Designing a minibinder against a DUF695 domain-containing protein

A phenylalanine sits on a loop between two strands of our target, a DUF695 domain-containing protein from Gammaproteobacteria, offering its ring to a 63-residue minibinder. Every structure and every change in binding discussed here is computed, with nothing measured at the bench.

Target: MAFSNRWITADGTFQNDPITIRYRDGVEDEKGSGQYPHCIQIVWEASDVDADTGYPNQAELIKIDAFNQKLMQAIESKPCGLLVMVLTSQGINQWILYATSNEEVTLALDSIPTDTGLYPIEVSSEEDADWLVFTQLRDAIKTQ

Starting binder: QRIGRIPLPEEYPLLSPKTRRWVEIFFRFAEQAAELLKFSRIREATGESGASTLEAVREALAQ

That ring is target Phe14. Each mutant is made from the running best, initially the starting binder, and compared with it.

1. Suppose we introduce G4R. What happens to binding? Result: It is predicted to decrease. In the binder's opening loop, glycine and arginine alike only graze the target, but neighbouring Arg5, Ile6 and Pro7 lose their hold on target Tyr119. Glycine may permit a loop shape that arginine disfavors.

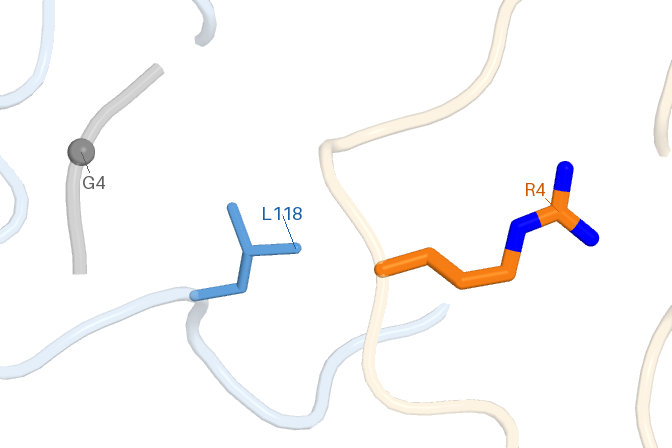
G4R near target Leu118, with the old binder laid onto the new pose, the old residue gray, the new one orange and the target's residues blue. These views use one predicted model apiece and draw its polar contacts as dashes; the discussion ignores those that don't recur across predictions.

2. How does F26Y affect the thermodynamic favorability of binding? Result: It goes down in the prediction. Phe26, in binder helix 2, rests against target Phe14, Leu87 and Leu137. Tyrosine gains a backbone hydrogen bond to target Gln41 but leaves Phe14, a loss that may explain the cost.

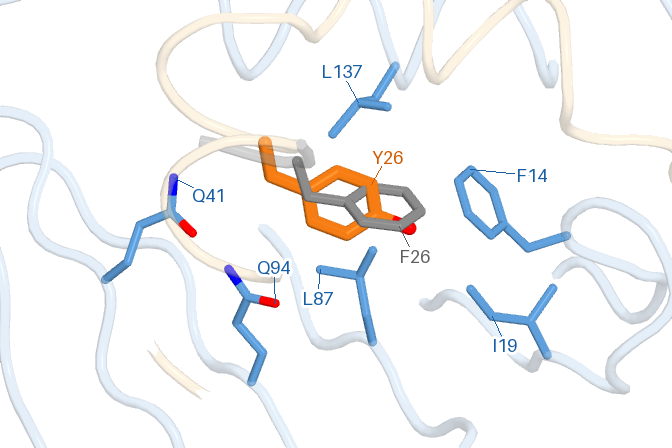
F26Y among target Phe14, Gln41, Leu87 and Leu137.

3. Does F39M damage the interface? Result: Yes, predicted binding suffers greatly. The binder's loop residue Phe39 nestles among target Ala10, Ile21, Ile141 and Gln144. Methionine adds target Asp11 and Gly12 but misses Ile21, suggesting that a flexible chain fills this largely nonpolar patch less well than a ring.

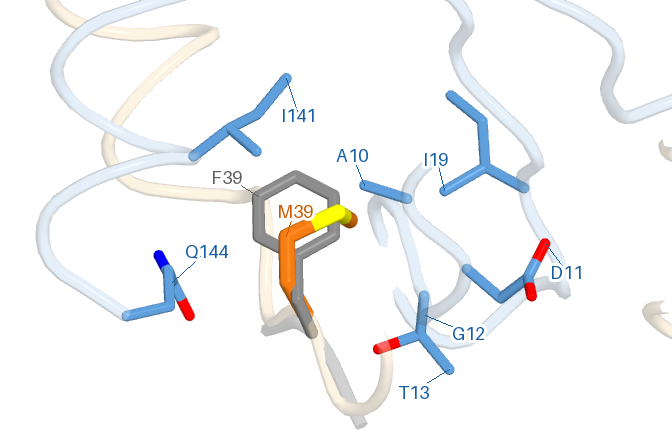
F39M among target Ala10, Asp11, Gly12, Ile141 and Gln144.

4. What happens to binding if we introduce A51G? Result: It is expected to stay put. This binder loop position gives up contact with target Trp7, Asn68 and Met72 while keeping its backbone hydrogen bond to Arg22. The methyl group seems dispensable, though the edit is not kept.

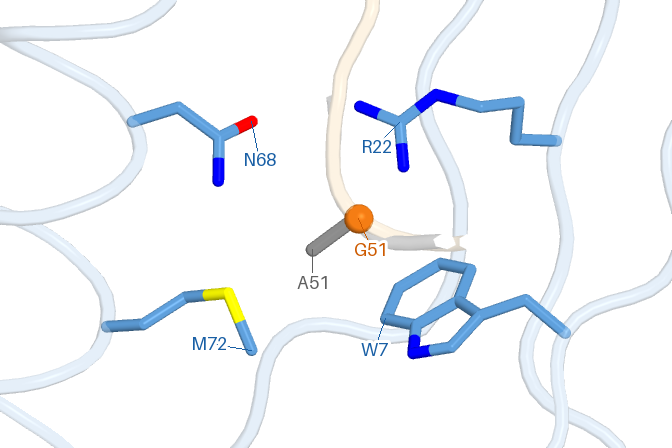
A51G beside target Trp7, Arg22, Asn68 and Met72.

5. How does the favorability of binding respond to V57Y? Result: It falls sharply in the prediction. Val57, in binder helix 4, touches target Tyr55 and Leu61. Tyrosine keeps both, reaches target Thr53 and hydrogen-bonds to Asp50, so local contacts do not explain the fall. Elsewhere, binder Arg5 loses its grip.

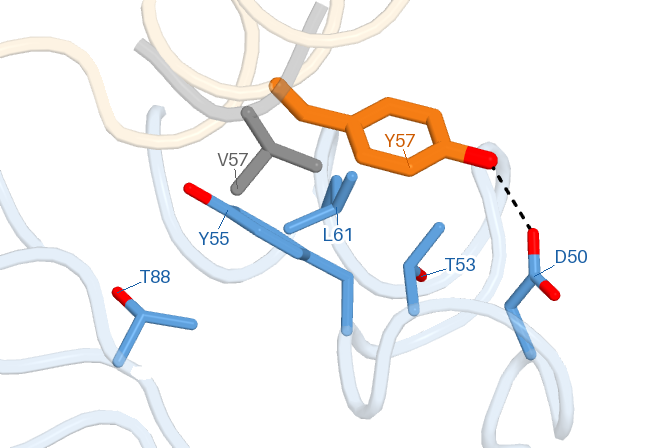
V57Y near target Asp50, Thr53, Tyr55 and Leu61.

6. Can you tell whether L54F damages the interface? Result: Predicted binding holds. In binder helix 4, either residue leans on target Leu61 and bonds through its backbone to Asp65. The ring also reaches target Gln58, to no evident benefit, and leucine stays.

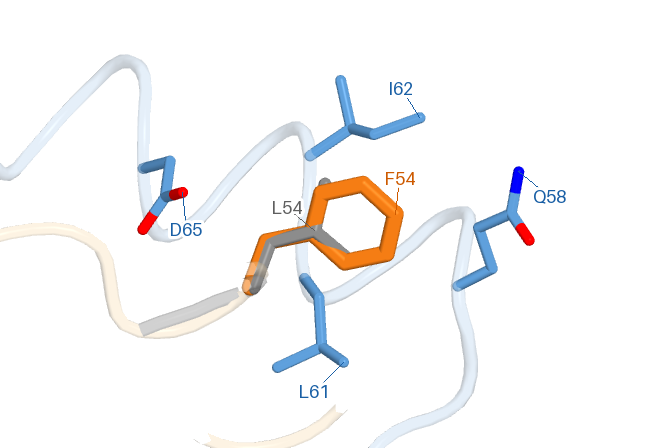
L54F beside target Gln58, Leu61 and Asp65.

7. Suppose we introduce F26Y+F27Y. What happens to binding? Result: A large decrease is predicted. Binder Tyr26 again loses target Phe14, and binder Arg5 comes loose. In the loop after helix 2, Tyr27 adds hydrogen bonds to the target backbone at Cys39 and Ser124 through Glu126. These evidently do not compensate, though we cannot cleanly divide the blame.

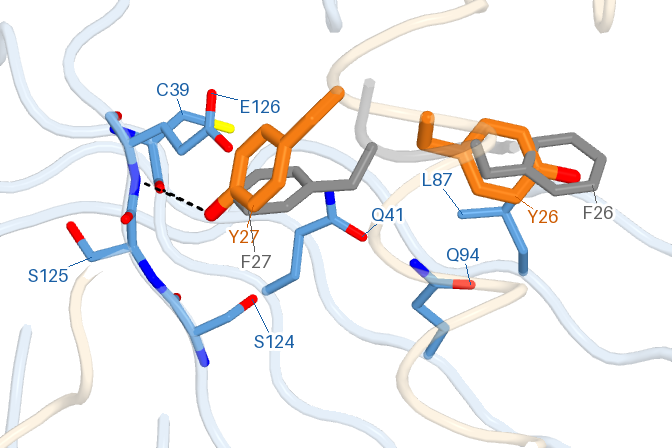
F26Y+F27Y among target Cys39, Leu87, Gln94, Ser124 and Glu126.

8. How is the favorability of binding affected by F26L? Result: It is computed to go down. Leucine keeps target Leu87 and Leu137 but loses Phe14, with no contact changes elsewhere. Being nonpolar is apparently not enough here without reaching that ring.

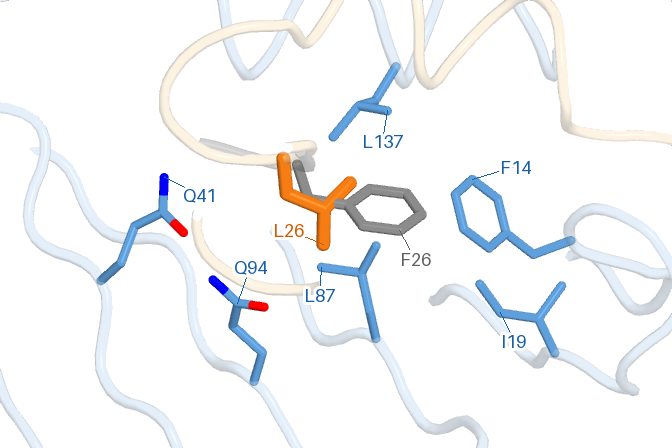
F26L among target Phe14, Leu87 and Leu137.

9. Does W22F harm the interface? Result: No, it is predicted to benefit binding, and this mutant becomes the running best. In binder helix 2, phenylalanine retains target Phe14, Ile19, Ser89 and Ile92, giving up Leu87 and tryptophan's hydrogen bond to Gln94. Binder Val23, Ile25 and Phe26 now reach target Gln94, Phe14 and Ile19, respectively, so the smaller ring may let the helix settle closer.

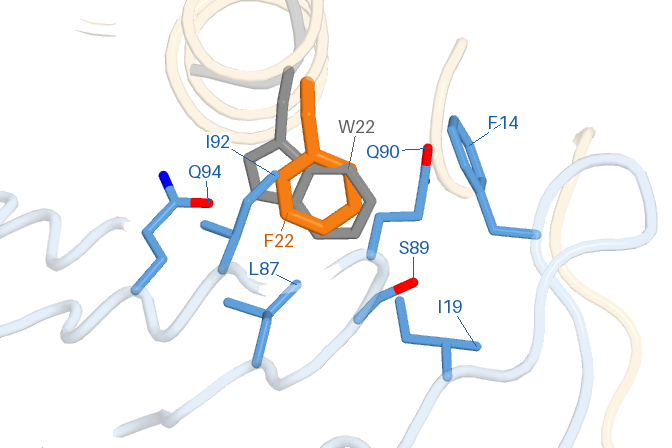
W22F among target Phe14, Ile19, Leu87, Ile92 and Gln94.

10. What happens to binding with T46L+A51T? Result: It stays put in the prediction, and neither edit is kept. On the binder's strand, Leu46 adds target Asn5 to the existing Arg6 contact. Binder Thr51 keeps alanine's partners and also touches target Trp7. These additions seem to count for little.

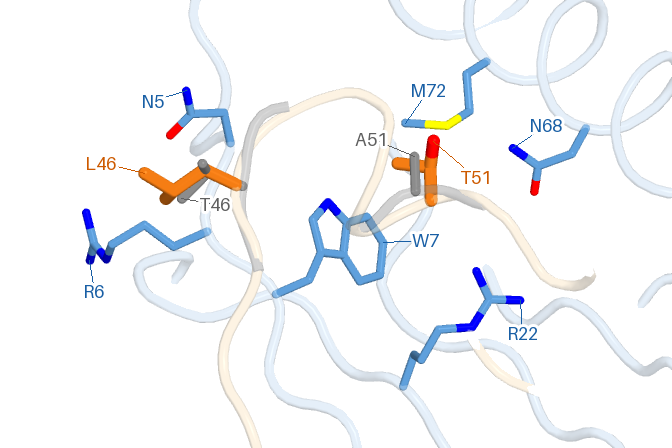
T46L+A51T near target Asn5, Arg6, Trp7 and Arg22.

11. How does I3Y+F22L affect the favorability of binding? Result: It is predicted to drop steeply. In the binder's opening loop, Tyr3 loses isoleucine's contacts with target Thr114 and Asp115 and finds no lasting partner. Binder Leu22 trades target Ile19 and Ser89 for Gln90. Position 22 may need a flat ring, but either edit could be responsible.

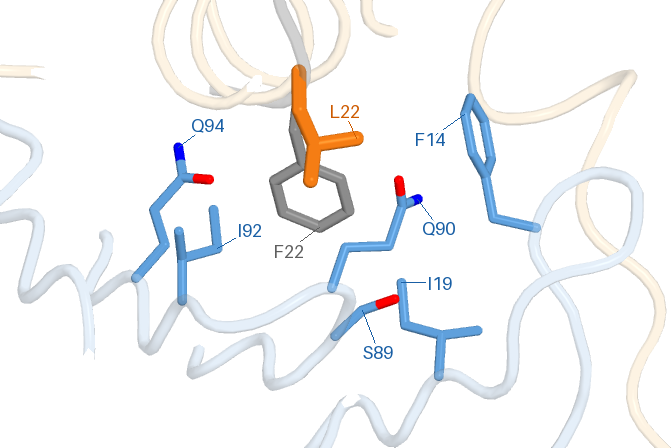
F22L among target Phe14, Ile19, Ser89, Gln90 and Ile92.

12. Would R2F damage the interface? Result: No, binding is expected to hold. Binder Arg2 only brushes target Asp110, whereas phenylalanine lies against target Trp44, Lys63 and Tyr119. More contact at this loose end brings no clear gain, so the running best stands.

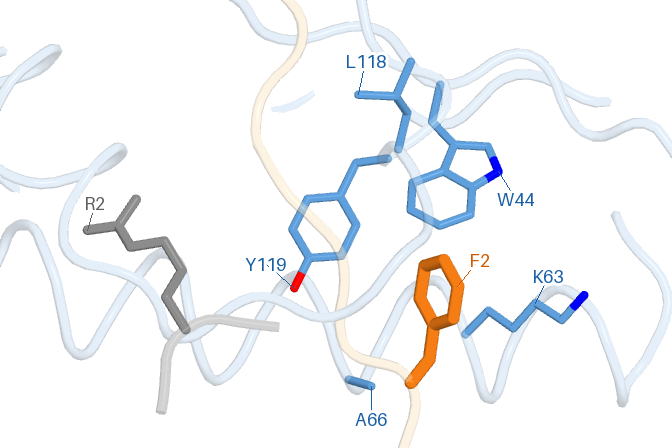
R2F near target Trp44, Lys63 and Tyr119, with the old binder laid onto the new pose.

13. Suppose we introduce P7Y+F27G. What happens to binding? Result: It is predicted to increase, and both edits join W22F in the running best. Binder Pro7 rests on target Leu118 and Ile121, whereas Tyr7 pairs backbone to backbone with target Val123 and Ser125. Binder Gly27 gives up the ring's packing on target Cys39 through Gln41, Ser125 and Glu126. Replacing proline frees a backbone NH, and removing the ring may clear room along that target strand, but neither edit is tested alone.

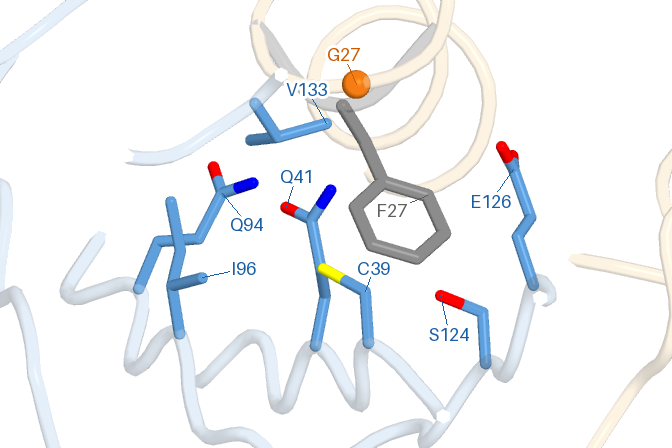
F27G near target Cys39, Gln41, Glu126 and Val133.

14. How does L54F affect favorability in this new setting? Result: It is essentially unaffected in the prediction. The ring again adds target Gln58 to the Leu61 and Asp65 contacts, while binder Arg58 loses its hydrogen bond to that glutamine. Leucine stays.

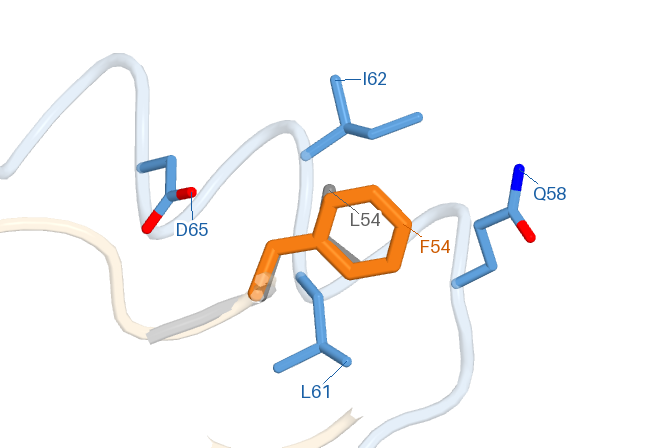
L54F beside target Gln58, Leu61, Ile62 and Asp65.

15. Does V23Y+L61Q damage the interface? Result: Yes, predicted binding suffers. In binder helix 2, valine touches target Ser124, while Tyr23 also reaches Gln41 and Val43 and bonds to the target backbone at Glu122 and Val123. In helix 4, binder Gln61 keeps target Tyr55 but loses target Thr53. Crowding at the first site or lost nonpolar packing at the second could be the cause.

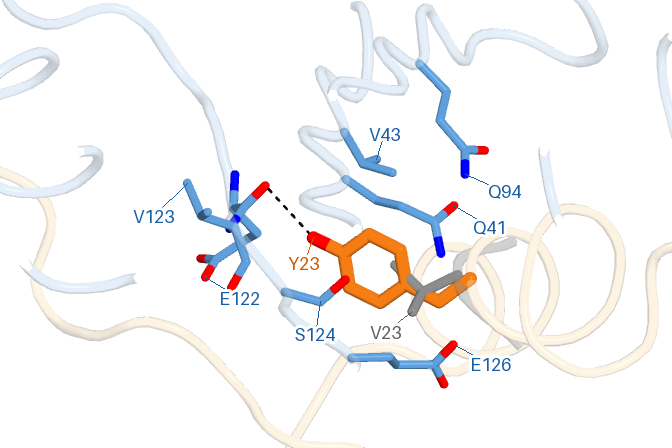
V23Y among target Gln41, Val43, Glu122, Val123 and Ser124.

16. What happens to binding if we introduce R2E+F26Y? Result: It is computed to stay put, and neither edit is kept. Binder position 2 skims target Asp110 and Leu118 with either charge. This time binder Tyr26 keeps all of phenylalanine's partners, including target Phe14, which supports the idea that losing Phe14 underlies its earlier cost.

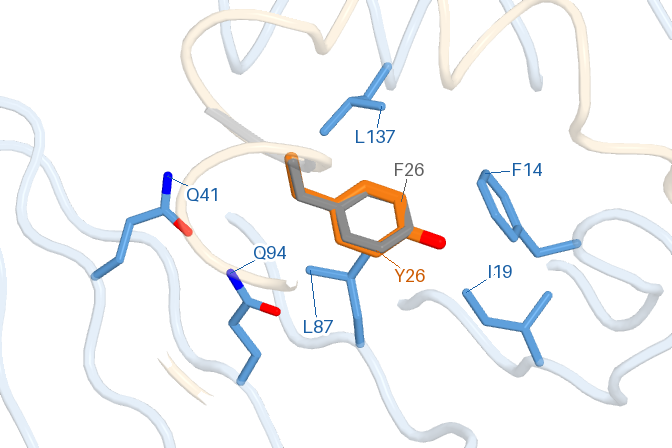
F26Y among target Phe14, Gln41, Leu87 and Leu137.

17. How is favorability affected by I3V+R43E? Result: The prediction is about the same, and the running best stands. Binder Val3 keeps target Leu109 and exchanges Tyr119 and Ile121 for Val123 and a backbone bond to Asp110. On the binder's strand, Glu43 loses arginine's salt bridge to target Asp11 and its packing on Thr9. Backbone pairing with Thr9 survives and may matter more.

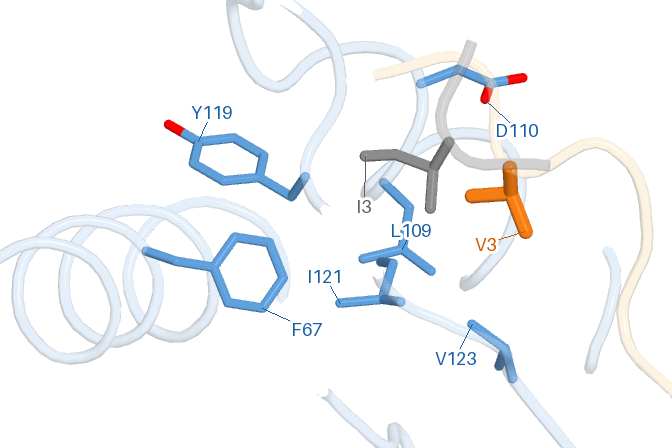
I3V among target Leu109, Asp110, Tyr119, Ile121 and Val123.

18. Would T19A+K38R harm the interface? Result: No, modelled binding holds, though neither edit is kept. In binder helix 2, Ala19 loses threonine's hydrogen bond to target Glu122 but still touches it and Val43. Binder loop position 38 bonds to target Thr13 through the backbone, which either residue supplies.

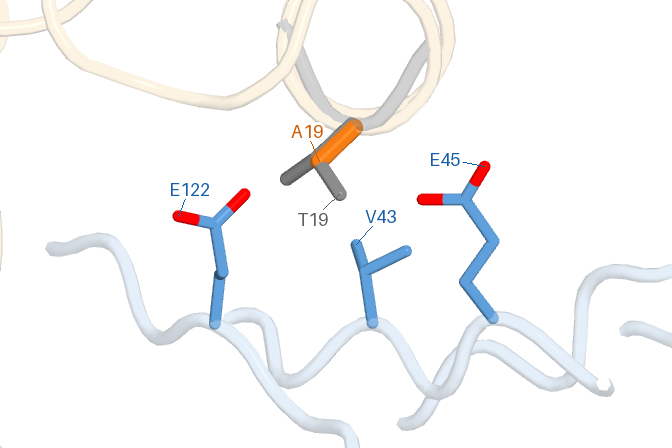
T19A beside target Val43, Glu45 and Glu122.

19. Suppose we introduce I3W+E48R. What happens to binding? Result: It is predicted to stay put, leaving the running best in place. Binder Trp3 keeps target Leu109 and Ile121, trades Tyr119 for Thr106 and Val123, and hydrogen-bonds to Asp110. Binder loop position 48 goes from no stable partner to a glancing touch on target Gln69. Both positions seem tolerant in this setting.

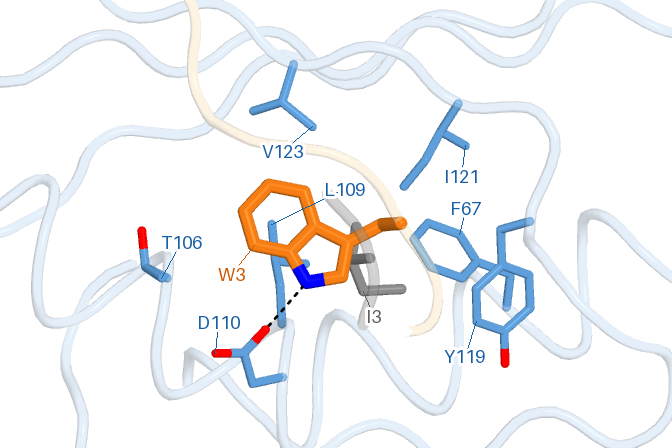
I3W among target Thr106, Leu109, Asp110, Ile121 and Val123.

The overall best carries P7Y+W22F+F27G. It is predicted to bind far better than the start, with a confidently modelled interface.

Final binder: QRIGRIYLPEEYPLLSPKTRRFVEIFGRFAEQAAELLKFSRIREATGESGASTLEAVREALAQ

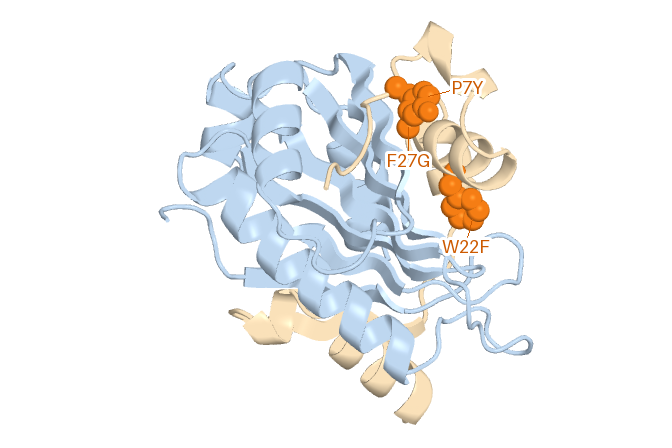
The final complex, with the target pale blue, the binder pale orange and the side chains changed by P7Y+W22F+F27G as orange spheres.

So what does this target want? The predictions favor nonpolar packing around its Phe14, supplied in the final binder by Ile25, Phe26, Ala33, Leu36 and Leu37. They favor an aromatic ring at binder position 26 that reaches Phe14, phenylalanine over tryptophan at 22 beside target Ile92, and phenylalanine at 39 against target Ile21 and Ile141.

They also favor backbone pairing along target strands. Binder residues 40 to 45 pair with target Trp7, Thr9 and Asp11, and binder Tyr7, introduced together with Gly27, pairs with target Val123 and Ser125. Binder positions 2, 51 and 54 tolerate the changes tried.

In the settings tested, the predictions argue against binder Arg4, Leu26, Met39 and Tyr57, against Tyr26 wherever it loses target Phe14, and against the combinations I3Y+F22L and V23Y+L61Q. Extra bulk or an extra hydrogen bond is not by itself a reason to expect tighter binding.